Researcher: The target is an archaeal protein adenylyltransferase: MTTQKEIIRTLRRTLPHLMATYGVKRMGLFGSFAKGTSREDSDVDILVEFKKPVGFEFIELAEYIEELLGRRVDILTSEGIKSIRFKEVASDIERSMIYV

The starting antibody Fv is: VH: QVQLQESGPGLVKPSETLSLTCTVSGGFFYSSRIYWGWIRQPPGKGLEWIGSIYAGGATSYNPSLKSRVTISVDTSKNQFSLKMNSMTAADTAVYYCARTERPRDPNSSPRFVIVFEYWGQGTLVTVSS VL: QSALTQPPSVSGAPGQRVAISCTGSSANIGAGNSVHWYQQLPRTAPKLLIYGNSNRPSGVPDRFSGSQSGTSASLVITGLQPEDEADYFCQSTGSNRYSAVFGTGTKVTVL

This is the structural model for those sequences.
Amino acid sequence: MTTQKEIIRTLRRTLPHLMATYGVKRMGLFGSFAKGTSREDSDVDILVEFKKPVGFEFIELAEYIEELLGRRVDILTSEGIKSIRFKEVASDIERSMIYV
Amino acid sequence: QVQLQESGPGLVKPSETLSLTCTVSGGFFYSSRIYWGWIRQPPGKGLEWIGSIYAGGATSYNPSLKSRVTISVDTSKNQFSLKMNSMTAADTAVYYCARTERPRDPNSSPRFVIVFEYWGQGTLVTVSS
Amino acid sequence: QSALTQPPSVSGAPGQRVAISCTGSSANIGAGNSVHWYQQLPRTAPKLLIYGNSNRPSGVPDRFSGSQSGTSASLVITGLQPEDEADYFCQSTGSNRYSAVFGTGTKVTVL
Repeated sequence: MTTQKEIIRTLRRTLPHLMATYGVKRMGLFGSFAKGTSREDSDVDILVEFKKPVGFEFIELAEYIEELLGRRVDILTSEGIKSIRFKEVASDIERSMIYV
Repeated sequence: QVQLQESGPGLVKPSETLSLTCTVSGGFFYSSRIYWGWIRQPPGKGLEWIGSIYAGGATSYNPSLKSRVTISVDTSKNQFSLKMNSMTAADTAVYYCARTERPRDPNSSPRFVIVFEYWGQGTLVTVSS
Repeated sequence: QSALTQPPSVSGAPGQRVAISCTGSSANIGAGNSVHWYQQLPRTAPKLLIYGNSNRPSGVPDRFSGSQSGTSASLVITGLQPEDEADYFCQSTGSNRYSAVFGTGTKVTVL
């Protein structure tokens, strides 16, 4: 069973490559894996901040991380968090965030 | 629960620019798995994909329309828009906005695909002098 | 970007089986790109009927089924009902994975 610690370790090890290849500036884990409430079928929720605006390359990043972790991921950009209409959801994400 | 609603003019003069807006309610607007599209259907004819947009601004367009189409997003209003220049009678159609989401099919690769799960009701745009 | 080819029409009596083909190329369906199907009742928006070749969304009867082989996909309707009279469109990726292309459409007539 994939654990929070395994996810964080893997992302931290890979971060230099992600920064160089995909223009990642900062990355964080949130959601069920960050809260310790994950299940066998839980997706990995990842915040990504990019150095520059990106096109569809972030989909390639998501697919790369999915292959790396062996689990489905959902990427939220920093722009996306700012646009969340339900403030309770945005606050919960910020409180649970574990930066890589 | 997700609802999409097209709005804009029903009549456009030849050579002018069509502007349509789709308002999205009841759902999470941002995700790497959620994209929004515009599709049109001339009366009595088939469906034609115009283009799609990710809420972060990345776009993909039908190559045959690309030179005169712009799709944009206003994240503060949960809206995305279609602008189509140089309208002609051939552009008379019902215009739909739609949302795509990557399916959770255990037999599918966790790869990006475009499938339109939610559709607006459509709005007829007539191009006439 | 070429449309996927569908027969213009098919017909059947109530209770019968009809099949609708959707033919692409080695660059789309033949490359393993998924095929989705939409039902469009008269004067309504299209509705997703089948996604990922063969998956039914909640609320779609099991008499609708989809499959893919080679460069083609097929939608099968068994136990044809009067309310199945509609236009049916397939859809897959277009010139690249971030684009879409629809089939030419098939009118199903219930006799």

Modeller: All structures and outcomes here are computed predictions, with nothing measured in a lab.

Researcher: Numbering the heavy chain (HC) and light chain (LC) sequentially, what does the first trial, HC Y30F+S31T, do?

Modeller: HC Tyr30 rests on target Gly80, and HC Ser31 hydrogen-bonds to target Asp74. The pair comes out ahead in the prediction and becomes the reference, the design to build on. HC Phe30 grazes target Leu76, while HC Thr31 keeps the bond and also packs against that aspartate. Its extra methyl may improve the fit, though either mutation could be responsible.

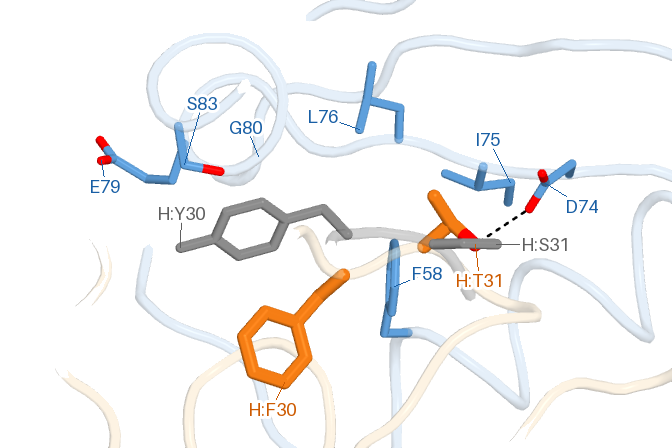
HC Y30F+S31T, with old side chains gray, new ones orange, and target residues including Asp74, Leu76 and Gly80 blue. Only one of the repeated predictions is pictured each time, with dashes for its possible hydrogen bonds; the text counts only contacts that most of the models share.

Researcher: What about HC P110A+R111G?

Modeller: HC Pro110 has no stable contact, and HC Arg111 only brushes target Glu63. The prediction is essentially unchanged, so the reference stays. Neither replacement engages the target, suggesting these side chains contribute little.

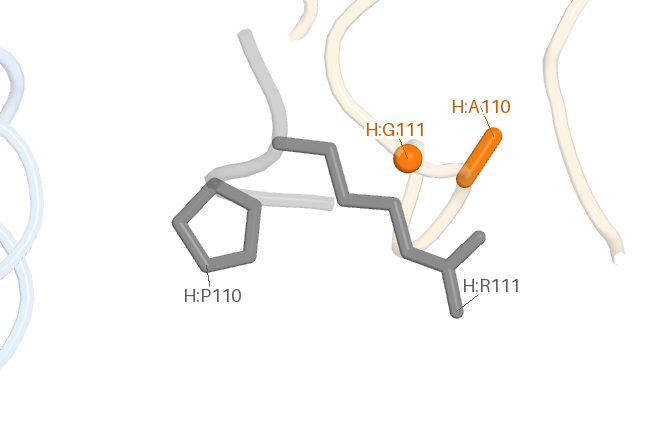
HC P110A+R111G, with the old binder overlaid on the new pose and no target residue close enough to draw.

Researcher: And HC T31K + LC R97H?

Modeller: HC Thr31 bonds to target Asp74, and LC Arg97 forms a salt bridge with target Glu63. This variant is predicted to bind far worse. It cannot be placed reliably, so disruption of those polar contacts is only a possible explanation.

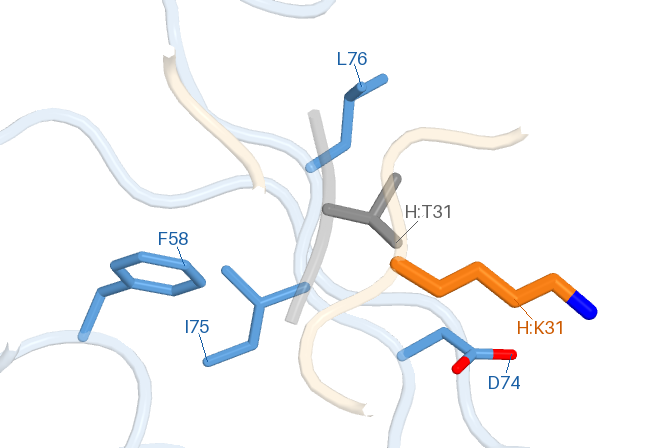
HC T31K beside target Phe58, Asp74, Ile75 and Leu76.

Researcher: How does HC Y35E+W36L fare?

Modeller: HC Tyr35 lies against target Ile59, while HC Trp36 makes no lasting contact. The predicted effect is positive, making this the reference. Neither new residue holds the target. HC Phe29 gains packing on target Ile84, but the HC Ser32 hydrogen bond to target Asp74 and the HC Arg102 bridge to target Glu66 disappear. These contacts do not clearly explain the gain.

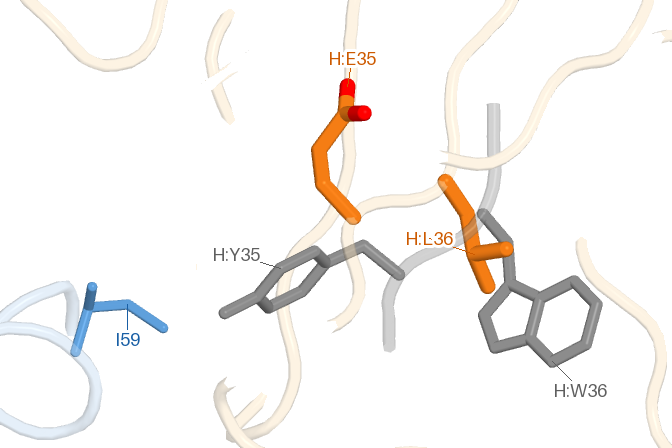
HC Y35E+W36L with target Ile59.

Researcher: What follows from HC E35A+A55G?

Modeller: HC Glu35 has no steady partner, and HC Ala55 presses on target Phe58. The result is superior by the score and is carried forward. HC Ala35 stays unengaged, and HC Gly55 lightly touches target Phe58 and Ile59. HC Arg102 regains its bridge, HC Thr75 bonds to target Ser83, and HC Asn78 leaves target Arg85. Glycine may let the loop settle, or shedding a negative charge may suit the acidic target helix.

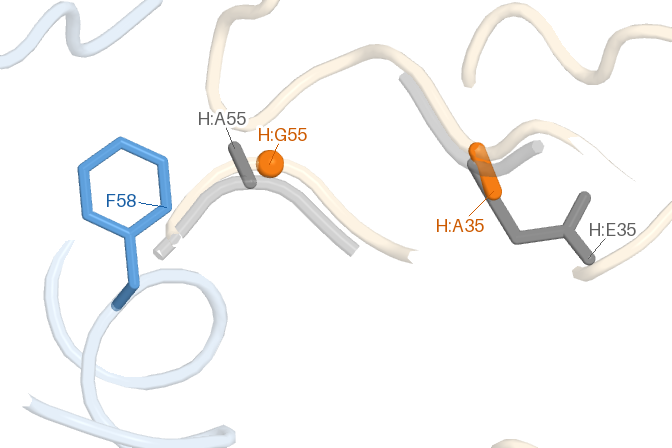
HC E35A+A55G with target Phe58.

Researcher: What does HC T59D+R104F do?

Modeller: HC Thr59 skims target Phe56, and HC Arg104 lies against target Arg72 despite their like charges. The prediction stays about level, and the reference stands. HC Asp59 and Phe104 keep the same partners, so removing that repulsion brings no evident benefit in this pairing.

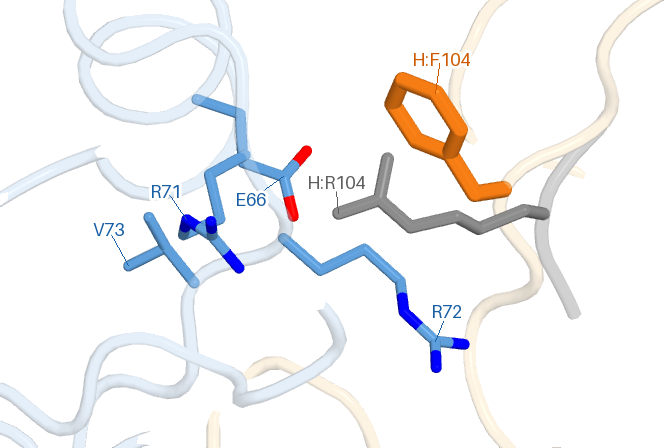
HC R104F near target Glu66, Arg71, Arg72 and Val73.

Researcher: And HC P103L + LC T93S?

Modeller: Neither original residue consistently touches the target. The predicted effect is neutral, and neither mutation is kept. The replacements also lack contacts, which probably explains it.

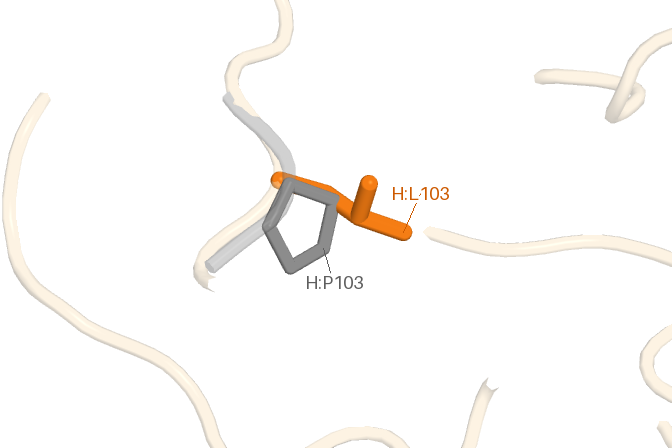
HC P103L, with no target residue near enough to show.

Researcher: What happens with HC S32L+R33I?

Modeller: HC Ser32 nestles against target Phe58 and Ile75, hydrogen-bonding to the latter's backbone. HC Arg33 bridges target Asp43 and Asp74. The variant comes out far behind in the prediction. HC Leu32 keeps the backbone-to-backbone bond but lacks serine's hydroxyl bond, and HC Ile33 meets target Ile59 instead of the aspartates. Hydrophobic packing seems a poor substitute for these polar contacts.

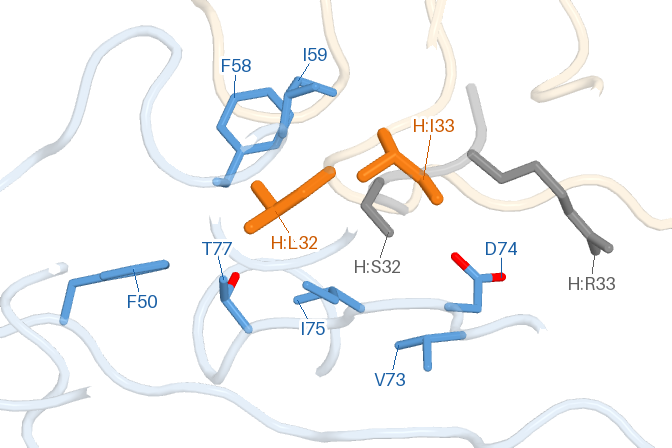
HC S32L+R33I among target residues including Phe58, Ile59, Asp74 and Ile75.

Researcher: How about HC T100I + LC T93S?

Modeller: Both threonines lack stable target contacts. The design roughly ties with the reference by the score and is set aside. The new residues are equally unengaged, and HC Arg104 moves its charge away from target Arg72 without apparent benefit.

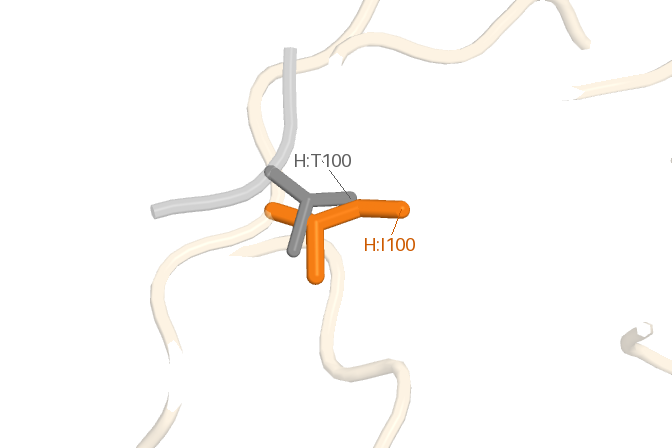
HC T100I, with no target residue within drawing distance.

Researcher: What comes of HC G55A+G56Q?

Modeller: HC Gly55 grazes target Phe58 and Ile59, and HC Gly56 grazes target Val54 and Phe58. The pair is predicted to bind worse. Both replacements pack on target Phe58, and HC Gln56 adds a hydrogen bond to target Thr77. The extra contact may not repay the loss of glycine's backbone freedom.

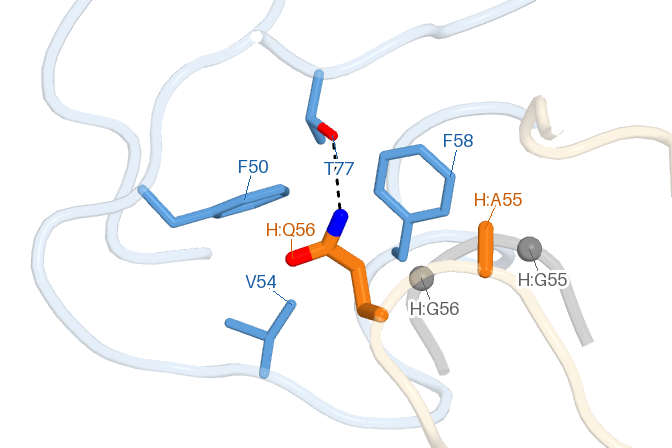
HC G55A+G56Q with target Phe50, Val54, Phe58 and Thr77.

Researcher: And HC G55I+R111Y?

Modeller: HC Gly55 sits lightly by target Phe58 and Ile59, as HC Arg111 does by target Glu63. The predicted effect is strongly negative. HC Ile55 presses on target Phe58, while HC Tyr111 only skims target Glu63 and Glu66. Branched bulk at HC position 55 is a plausible cause, though it is not isolated.

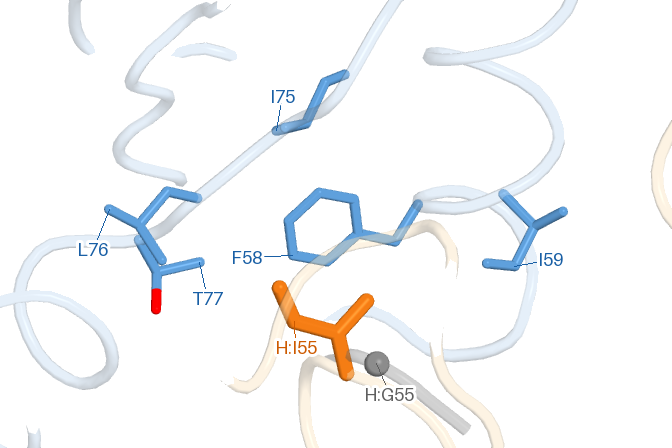
HC G55I near target residues including Phe58, Ile59 and Ile75.

Researcher: Where does HC F30L+G55A land?

Modeller: HC Phe30 brushes target Leu76, and HC Gly55 brushes target Phe58 and Ile59. This one is inferior by the score. HC Leu30 keeps its light touch, and HC Ala55 packs on target Phe58. HC Phe29 loses target Ile84 and Val89, while HC Phe28 picks up target Leu76 and Ile84. Even a methyl at HC position 55 may shift the fit, although the leucine could too.

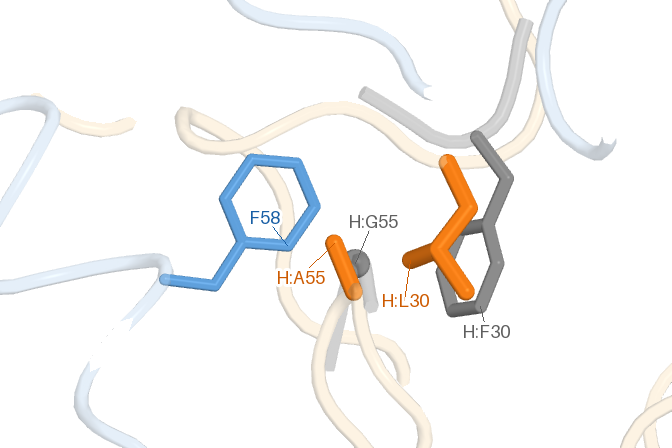
HC F30L+G55A with target Phe58.

Researcher: What about HC S32I+R111H?

Modeller: HC Ser32 bonds to the backbone of target Ile75, and HC Arg111 just reaches target Glu63. Binding is predicted to be much worse. HC His111 remains marginal. HC Ile32 adds packing on target Ile59, Ala62 and Asp74 but, like leucine, gives up the hydroxyl bond. That suggests this site prefers something small and polar.

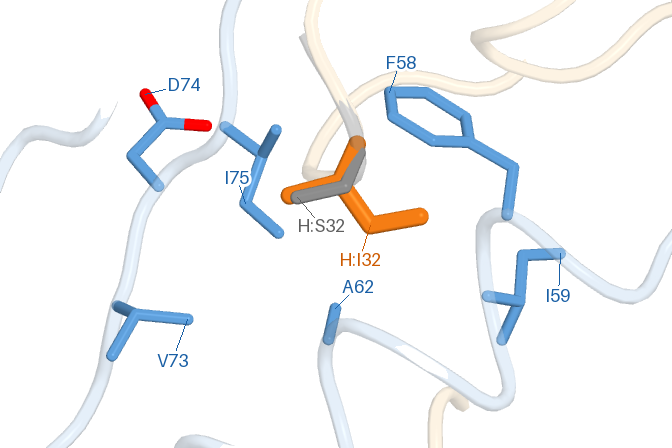
HC S32I among target residues including Phe58, Ala62, Asp74 and Ile75.

Researcher: How does HC R33H+G55K compare?

Modeller: HC Arg33 pairs with target Asp43 and Asp74, and HC Gly55 skims target Phe58 and Ile59. The design comes out behind in the prediction. HC His33 rests on target Arg72 without either bridge. HC Lys55 bridges target Asp74 and bonds to the backbone of target Ile75, while HC Thr31 loses its hydrogen bond. The lysine may compensate only partly.

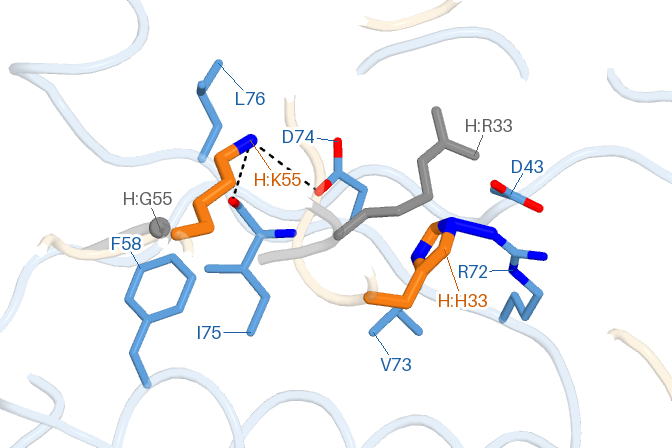
HC R33H+G55K near target residues including Asp43, Phe58, Arg72 and Asp74.

Researcher: And HC T31R+G56L?

Modeller: HC Thr31 bonds to target Asp74, and HC Gly56 lightly meets target Val54 and Phe58. By the score, the pair is far inferior. HC Arg31 forms a salt bridge with target Asp74, HC Leu56 makes only glancing contacts, and HC Thr75 loses its bond to target Ser83. Bulk at either site may outweigh the matching charge.

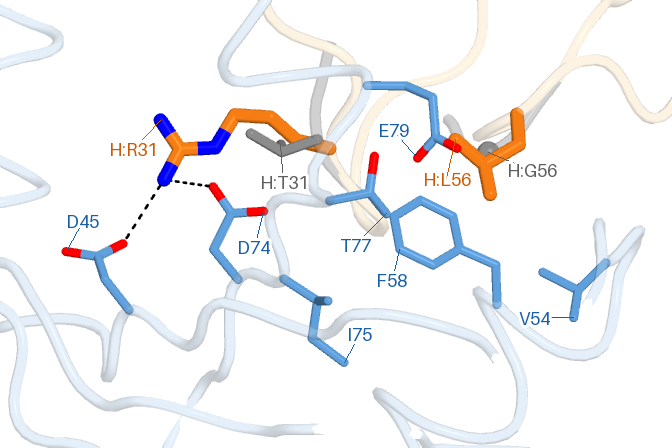
HC T31R+G56L with target residues including Val54, Phe58, Asp74 and Thr77.

Researcher: What does HC T31S+S60N give?

Modeller: HC Thr31 packs against and bonds to target Asp74, while HC Ser60 grazes target Phe56. The prediction hardly moves, leaving the reference in place. HC Ser31 retains the bond and packs on target Leu76, and HC Asn60 stays peripheral. Either small hydroxyl side chain seems adequate at HC position 31.

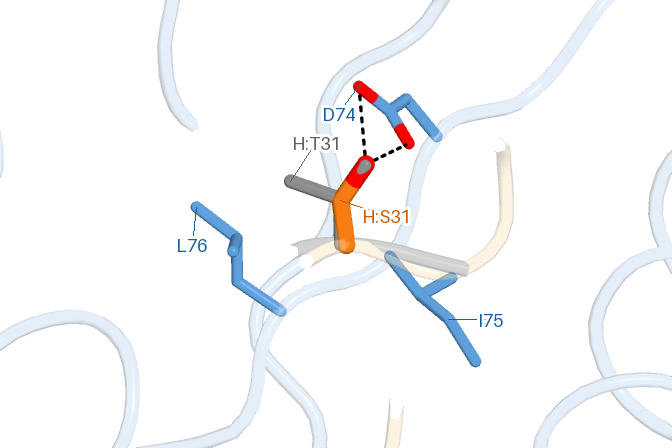
HC T31S beside target Asp74, Ile75 and Leu76.

Researcher: Which design is best overall?

Modeller: The one from the fifth trial, carrying HC Y30F+S31T+Y35A+W36L+A55G. It is predicted to bind far better than the start, with moderate confidence in the modelled interface: VH: QVQLQESGPGLVKPSETLSLTCTVSGGFFFTSRIALGWIRQPPGKGLEWIGSIYGGGATSYNPSLKSRVTISVDTSKNQFSLKMNSMTAADTAVYYCARTERPRDPNSSPRFVIVFEYWGQGTLVTVSS VL: QSALTQPPSVSGAPGQRVAISCTGSSANIGAGNSVHWYQQLPRTAPKLLIYGNSNRPSGVPDRFSGSQSGTSASLVITGLQPEDEADYFCQSTGSNRYSAVFGTGTKVTVL

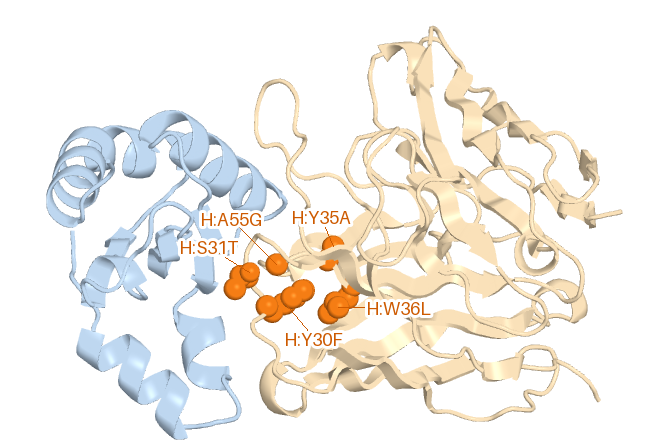
The final complex, with the target pale blue, the binder pale orange and side chains changed from the start as orange spheres.

Researcher: What does this target want from a binder?

Modeller: The predictions favor polar partners for the target's Asp74 and Ile75 strand: threonine or serine at HC 31, serine at HC 32, and arginine at HC 33, which also reaches target Asp43. They favor glycine at HC 55 and 56 beside target Phe58, and need no aromatic ring at HC 35.

In the model, aromatics cover the hydrophobic patches: HC Phe29 on target Ile84 and Val89, and HC Tyr54, HC Phe112 and LC Tyr98 across target Phe56 and Ile59. HC Arg102 and LC Arg97 pair with target Glu66 and Glu63, respectively.

Because mutations come in pairs, individual preferences remain inferences. Still, the predictions argue against enlarging HC 31, 32, 55 or 56, or giving up HC Arg33, even when the replacement adds contacts.